The target was a DUF2247 family protein from Megasphaera. Its binding site was a surface of helices and loops rich in tyrosine and proline.

Target sequence: MDGLIHILEKEAIPVSWGSIFIGYQLKIIDKKEVSEYAEMYLGRHENCDYLISELVFDDSDCEDILRKIIKKRLNKVPEKNNDLWDFEKRKWRFGLLVQVKNEKLEVDDLLHRIATIYVRFDYPSDMENFIYYLPPTDGYNPGAHTQDENYKRLLELFNSFLEKELINFKKILII

Starting minibinder, 65 residues: MSEAMWLLEQLEKSKDELPKAYLKKVFPKIVEIFEEEVEENEEITPEMIETEKRADKMYDFLYNQ

This is the structural model for those sequences.
Amino acid sequence: MDGLIHILEKEAIPVSWGSIFIGYQLKIIDKKEVSEYAEMYLGRHENCDYLISELVFDDSDCEDILRKIIKKRLNKVPEKNNDLWDFEKRKWRFGLLVQVKNEKLEVDDLLHRIATIYVRFDYPSDMENFIYYLPPTDGYNPGAHTQDENYKRLLELFNSFLEKELINFKKILII
Amino acid sequence: MSEAMWLLEQLEKSKDELPKAYLKKVFPKIVEIFEEEVEENEEITPEMIETEKRADKMYDFLYNQ
Repeated sequence: MDGLIHILEKEAIPVSWGSIFIGYQLKIIDKKEVSEYAEMYLGRHENCDYLISELVFDDSDCEDILRKIIKKRLNKVPEKNNDLWDFEKRKWRFGLLVQVKNEKLEVDDLLHRIATIYVRFDYPSDMENFIYYLPPTDGYNPGAHTQDENYKRLLELFNSFLEKELINFKKILII
Repeated sequence: MSEAMWLLEQLEKSKDELPKAYLKKVFPKIVEIFEEEVEENEEITPEMIETEKRADKMYDFLYNQ
């Protein structure tokens, strides 16, 4: 199973130091994943800031170093409830959803995992159409359909959501 | 199967994995749908009786524990 940073890069979604900082703060990626990103970054770029090379070491203060990197690049540290924070949070949500889709689960297991991510991201309203335990808002009556029809409908809404998210992320270049 | 019964079954599958505070926001929506179904029907059906029994069990789970 591919890591989240790898999934985002496969989809050509930019992963910046802002992405890494916020993903770490949200506890979506860990110190090992930050170190792996730093190693890849050093391999792709010449004359990097020495702070980036320090992230490779196991005993580094990951949070302190990340804060310094971000401060240099943005002249400030991102805070909760700003547009950058919300944008990067959506990026990581997308990565998690694609990761689960790629596991090729049975439909009911996939829908359950999607609903778990919905809870993890504090019940975002843009996911509500494809949460299996929420009432539809478009007049669709699940009681008038088979279980297979209801699940197929939810998957179509989920896939449409992912396509829209991908388009939105490709239009925006940050950091 | 009715809309209320379907939704209640889906919520039951998740009840032990979701915070009770959140379930208390979702469950009343299902009850409202059920009440509308009962009002629109001329007769009380066996399915309505079963739906009410399961809804009562969910209520006890949410508010009496």

In the starting design, the binder's first helix laid Trp6 against target Pro142, Gln147 and Asn150, and Gln10 against target Tyr132 and Tyr133. Farther along, Lys13, Ser14 and Glu17 hydrogen-bonded to target Tyr151, Tyr132 and His112, respectively. The second helix contributed Tyr22, Val26 and Ile33. Throughout, residues numbered above 100 belong to the target.

All structures and outcomes here came from computed predictions, with no affinity measured. Each variant was made from the working design, meaning the best so far, and compared with it.

The first variant changed Ala21 to Glu, and it was predicted to bind the target about the same. Neither side chain made a lasting target contact from this spot on the second helix, which probably explains why the added charge mattered little. Ala21 stayed.

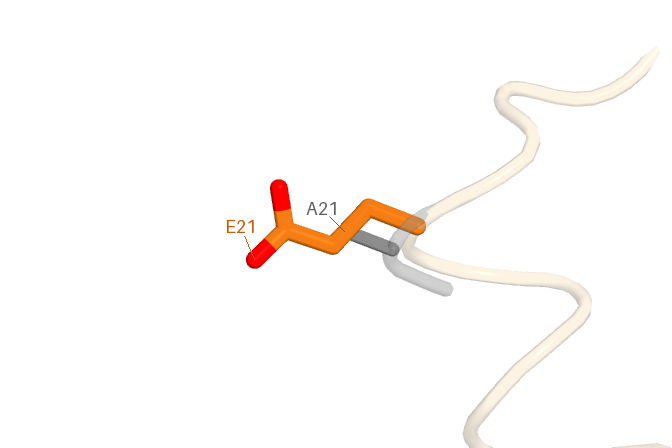
Ala21 to Glu, with the old side chain gray and the new one orange; target residues, blue in other close-ups, are too distant to appear. Dashes in these pictures mark polar contacts in a single prediction; the text goes by what most predictions agree on, which may be fewer bonds.

Gln10 to Leu with Lys29 to Phe seemed unfavorable to predicted binding. Gln10 had rested against target Tyr132 and Tyr133, while Lys29, on the second helix, only grazed Pro135. With both polar side chains made hydrophobic, the binder could not be placed reliably on the target, so its new contacts were unknown.

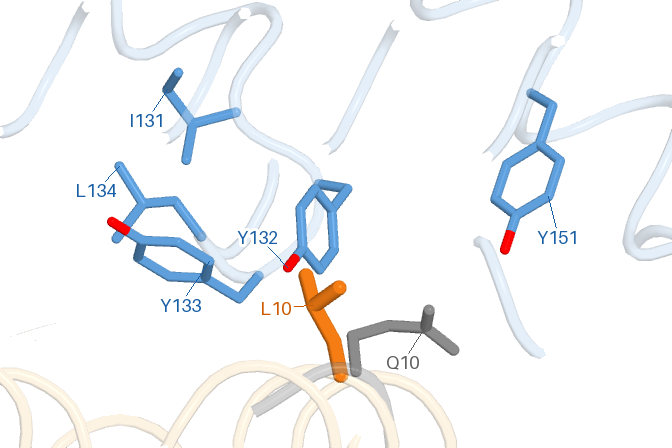
Gln10 to Leu, overlaid on the earlier pose, near target Tyr132, Tyr133 and Tyr151.

According to the prediction, Trp6 to Ser with Tyr22 to Phe bound worse than the working design. Serine removed the broad ring that had covered target Pro142, and phenylalanine lacked the hydroxyl for a hydrogen bond to target Tyr118. Either loss could have mattered, and no dependable pose emerged to tell them apart.

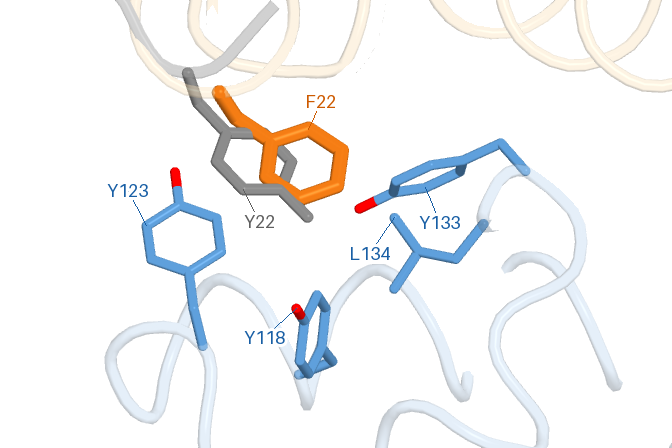
Tyr22 to Phe, overlaid on the earlier pose, among target Tyr118, Tyr123 and Tyr133.

Modelled binding with Gln10 to Met and Ser14 to Tyr worsened. These positions sat a helical turn apart, both facing target Tyr132. A tyrosine may have been too bulky for the space serine occupied, but the binder's position was uncertain, and the loss of glutamine could also have been responsible.

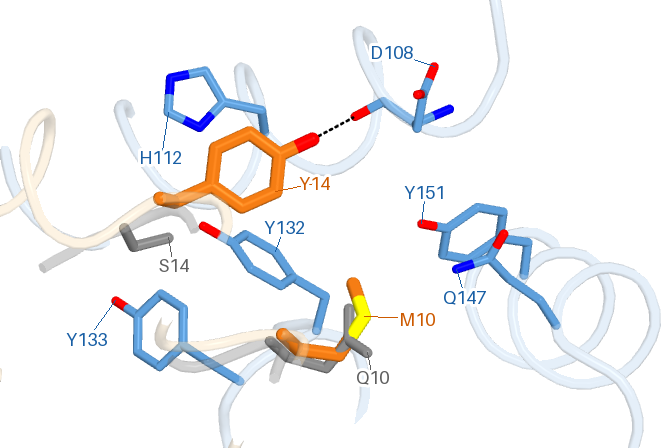
Gln10 to Met and Ser14 to Tyr, with target His112, Tyr132, Tyr133 and Tyr151.

For Trp6 to Asn with Gln10 to Met, the verdict was weaker predicted binding. Asparagine offered far less surface than tryptophan for target Pro142, and methionine replaced the polar amide beside target Tyr132 and Tyr133. Disturbing both spots plausibly loosened the first helix's hold, though no trustworthy arrangement of the complex was found.

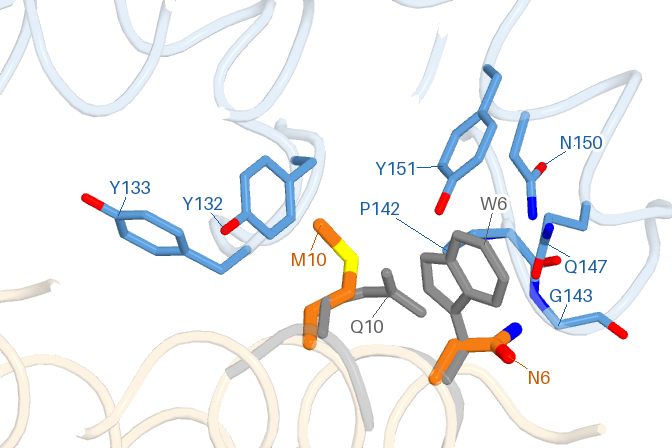
Trp6 to Asn and Gln10 to Met, overlaid on the earlier pose, with target Tyr132, Tyr133, Pro142 and Asn150.

Placed in the working design, Lys13 to Phe and Glu17 to His appeared to hurt predicted binding. The original flexible, charged side chains had hydrogen-bonded to target Tyr151 and His112. Stiffer rings may have suited these polar partners poorly, but the pose was too uncertain to show it.

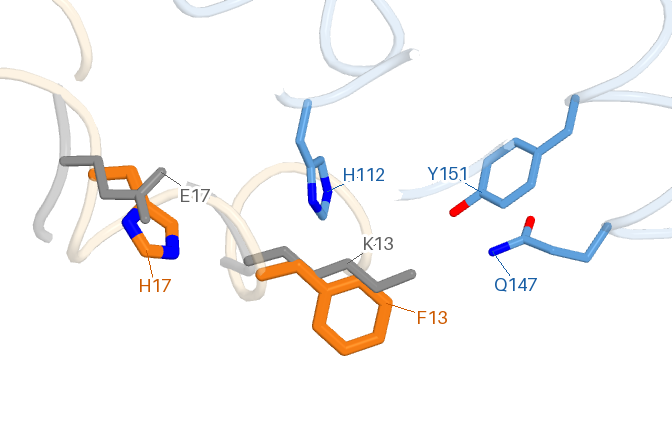
Lys13 to Phe and Glu17 to His, with target His112, Gln147 and Tyr151.

The prediction put Gln10 to Met with Lys13 to Met below the working design. Methionine kept roughly the reach of each side chain while giving up its polar tip, including the amine that had bonded to target Tyr151. The binder found no convincing placement, hinting that length alone was insufficient at one or both positions.

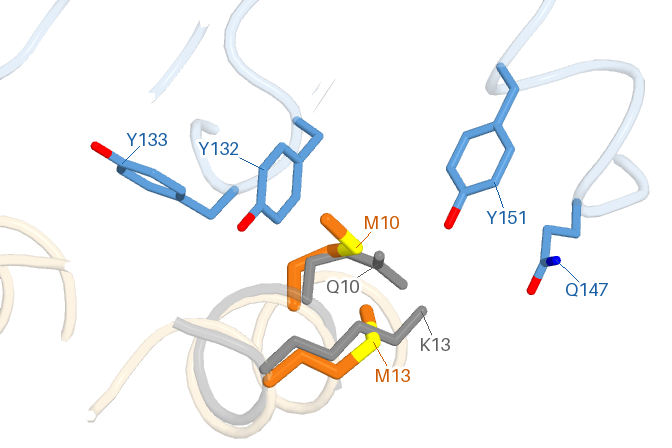
Gln10 to Met and Lys13 to Met, overlaid on the earlier pose, with target Tyr132, Tyr133, Gln147 and Tyr151.

Computed binding with Ser2 to Thr and Tyr22 to Val held steady. In the binder's opening loop, threonine only brushed the target, as serine had. Valine lost the hydrogen bond to target Tyr118 but still met Tyr123 and Tyr133, and it added Val119.

Elsewhere, Met1 and Ser14 gained packing against target Gly143 and Tyr132, and Val26 shifted from target Leu134 to Tyr133. Leu11 left Tyr133, and Lys13 lost its bond to Tyr151. Gains apparently offset losses, suggesting that neither lost hydrogen bond was indispensable. The changes were not kept.

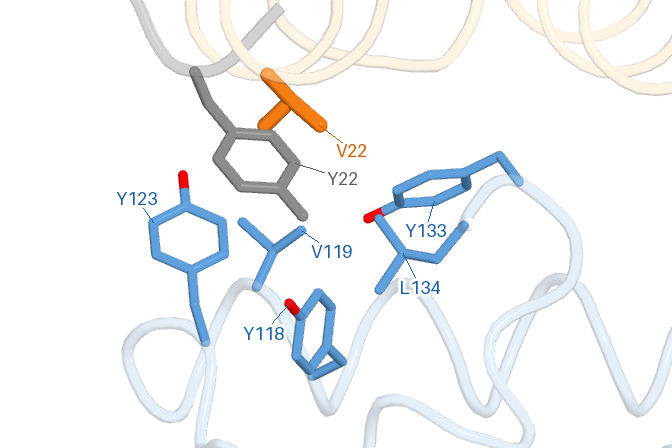
Tyr22 to Val, among target Tyr118, Val119, Tyr123 and Tyr133.

With Met1 to Gln and Gln10 to Leu, the upshot was poorer predicted binding and no reliable pose. Met1 had bonded to target Gly143 through its backbone, which glutamine could also do, so suspicion fell on position 10. Every variant with leucine or methionine there fared worse, although each carried a second change.

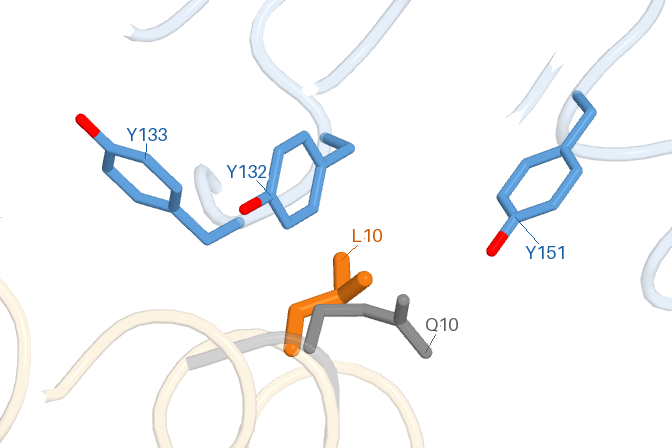
Gln10 to Leu, overlaid on the earlier pose, beside target Tyr132, Tyr133 and Tyr151.

Ser14 to Ala, made alone, appeared strongly favorable to predicted binding. Serine had hydrogen-bonded to target Tyr132, whereas alanine nestled against both Tyr132 and Tyr133. Binder Tyr22 also gained packing against target Tyr118, while Trp6 lost its packing against Gln147.

A hydroxyl must shed water to enter an interface, and a hydrogen bond does not always repay that cost. A small methyl group probably suited these aromatic rings better. This variant became the working design.

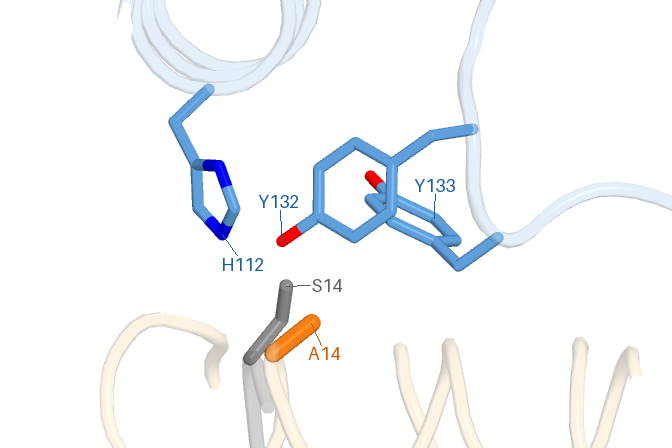
Ser14 to Ala, with target His112, Tyr132 and Tyr133.

According to the prediction, Leu11 to Met with Leu18 to Tyr bound far worse than the working design. Both leucines had leaned on target Tyr133, one from the first helix and the other from the loop between the helices. A large ring in that loop may have crowded the interface, but without a credible pose the cause remained open.

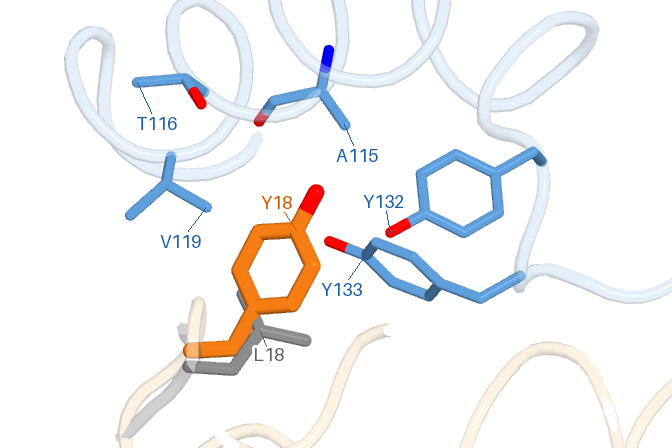
Leu18 to Tyr, overlaid on the earlier pose, near target Val119, Tyr132 and Tyr133.

Predicted binding with Leu18 to Met and Val26 to Ile worsened sharply. Met18 kept target Tyr133 and reached Val119, while Ile26 kept target Leu134 and added Tyr133. Binder Leu11 lost its hold on Tyr133. These contacts did not explain so large a drop, and touching more of the target evidently did not guarantee a better fit.

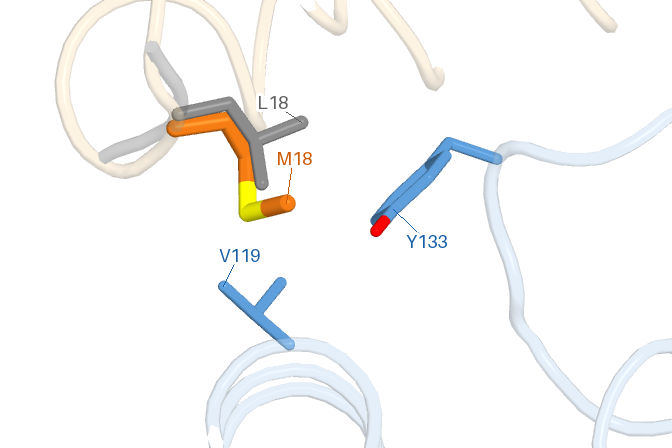
Leu18 to Met, beside target Val119 and Tyr133.

The result for Glu3 to Met with Lys13 to Glu was weaker predicted binding. Early in the first helix, Met3 retained target Pro142 and added Asn141. Glu13 reversed the charge and hydrogen-bonded to target His112 instead of Tyr151. It may have put unwelcome negative charge near binder Glu17, though neither change was tested alone.

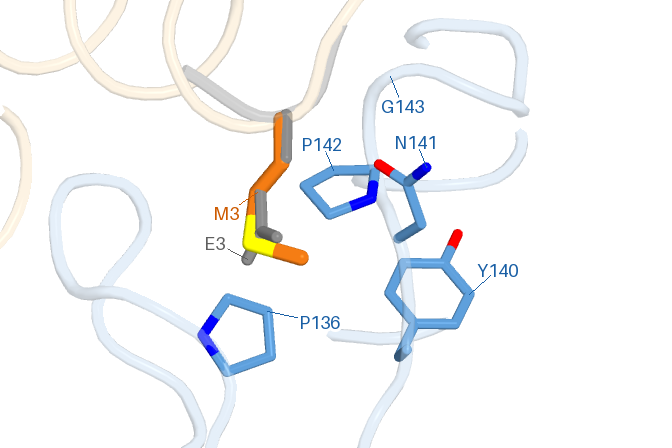
Glu3 to Met, near target Asn141, Pro142 and Gly143.

Glu17 to Ala with Tyr22 to Phe seemed highly unfavorable to modelled binding. In this working design Glu17 only skimmed target His112 and Tyr132, and alanine made no lasting contact. Phe22 stayed against target Tyr118, Tyr123 and Tyr133 but lost the hydrogen bond to Tyr118, while Trp6 regained Gln147. The missing polar groups were a plausible cause, although the earlier tolerance of Val22 cautioned against blaming the hydroxyl alone.

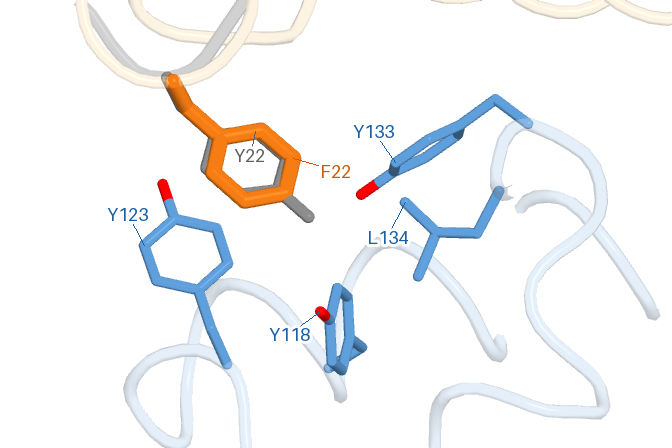
Tyr22 to Phe, with target Tyr118, Tyr123, Tyr133 and Leu134.

By the prediction, Glu17 to Asp with Leu18 to Pro bound better than the working design. Aspartate kept the negative charge on a shorter side chain, lightly touching target His112 and Thr116, and proline took over leucine's contact with Tyr133. More compact residues may have suited the junction of helix and loop, though the contacts changed little. Both changes were carried forward.

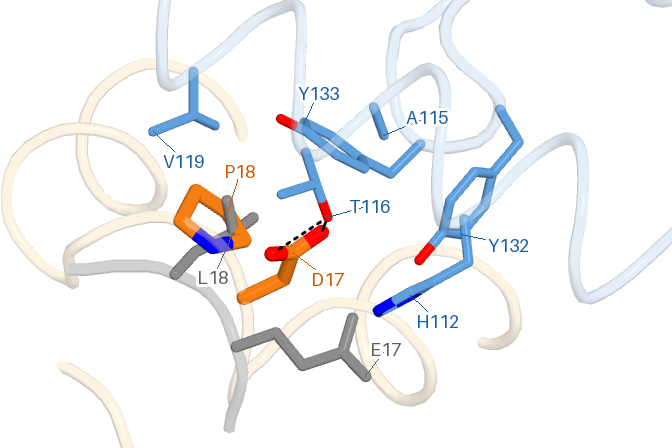
Glu17 to Asp and Leu18 to Pro, with target His112, Thr116 and Tyr133.

Computed binding with Pro18 back to Leu and Pro28 to Ser improved. Leu18 again lay against target Tyr133, and position 28 had no steady target contact before or after. Val26 gained contact with Tyr133, while Trp6 lost a hydrogen bond to target Gln147.

Proline interrupts a helix's backbone hydrogen bonds, so removing it from the second helix may have helped that helix settle. The return of leucine also suggested that Pro18 had not been essential. Both changes entered the working design.

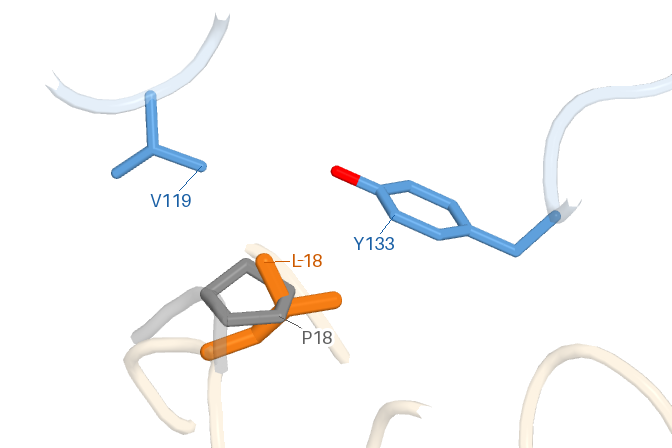
Pro18 to Leu, beside target Val119 and Tyr133.

For Glu9 to Lys with Leu23 to Ala, the verdict was stronger predicted binding. These positions, on the first and second helices respectively, made no steady target contact in either form. Elsewhere, the binder's loop residue Pro19 came against target Val119, and Leu11 left Tyr133. An indirect effect through charge or helix packing was possible, but the contacts did not settle it. Both changes were kept.

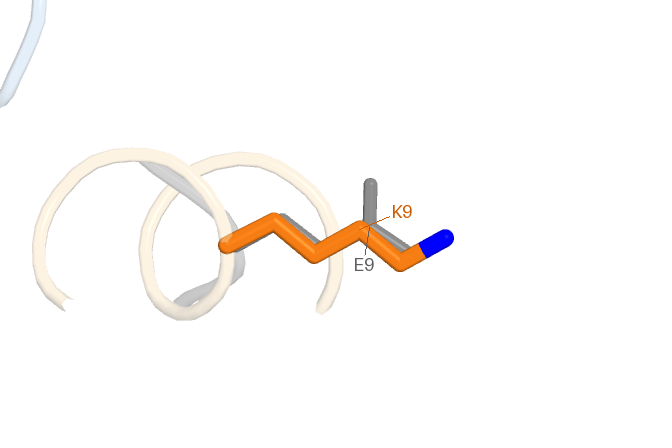
Glu9 to Lys, with no target residue near enough to draw.

Ala21 to Glu, placed in this working design, seemed inconsequential for predicted binding. As before, neither residue engaged the target steadily, and alanine was retained.

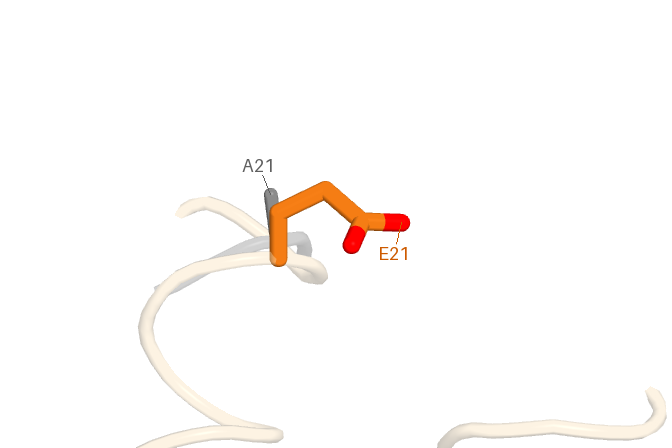
Ala21 to Glu, with no target residue close enough to appear.

The best design overall carried Glu9 to Lys, Ser14 to Ala, Glu17 to Asp, Leu23 to Ala and Pro28 to Ser. It was predicted to bind far better than the start, and its interface was modelled with confidence.

Final sequence: MSEAMWLLKQLEKAKDDLPKAYAKKVFSKIVEIFEEEVEENEEITPEMIETEKRADKMYDFLYNQ

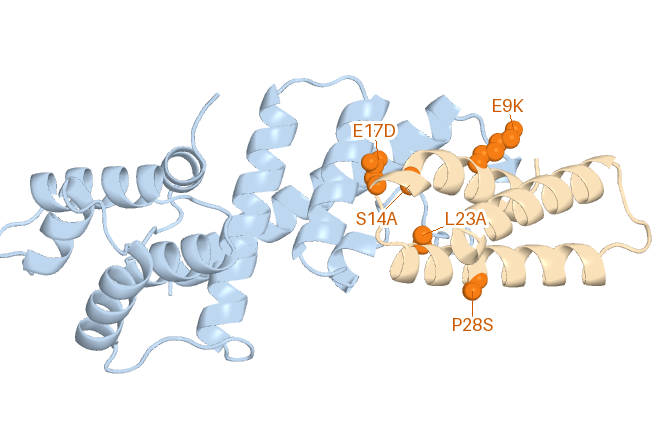
The final complex, with the target pale blue, the binder pale orange and side chains that differ from the start as orange spheres.

Taken together, the predictions favored a close fit around target Tyr132 and Tyr133. The clearest preference, and the only gain traced to a single change, was for a small, nonpolar alanine at binder position 14. Around it, they favored polar Gln10, which lay against both rings and bonded to target Tyr151, with Leu18 and Val26 against Tyr133 and Pro19 against Val119. Tyr22 joined target Tyr118, Tyr123 and Tyr133, although valine was tolerated in one pairing.

Beyond that center, the favored design covered target Pro142 with Glu3 and aromatic Trp6, and Pro135 with aliphatic Leu7 and Ile33. Hydrogen bonds ran from the Met1 backbone to target Gly143, from Lys13 to Gln147 and Tyr151, and from the short, acidic Asp17 to His112.

On the less certain evidence of paired changes, the predictions favored a second helix without Pro28. They disfavored shrinking Trp6, making position 10 hydrophobic, replacing Lys13, adding bulk at 14, removing the acid at 17, placing tyrosine or methionine at 18, and using phenylalanine at 22.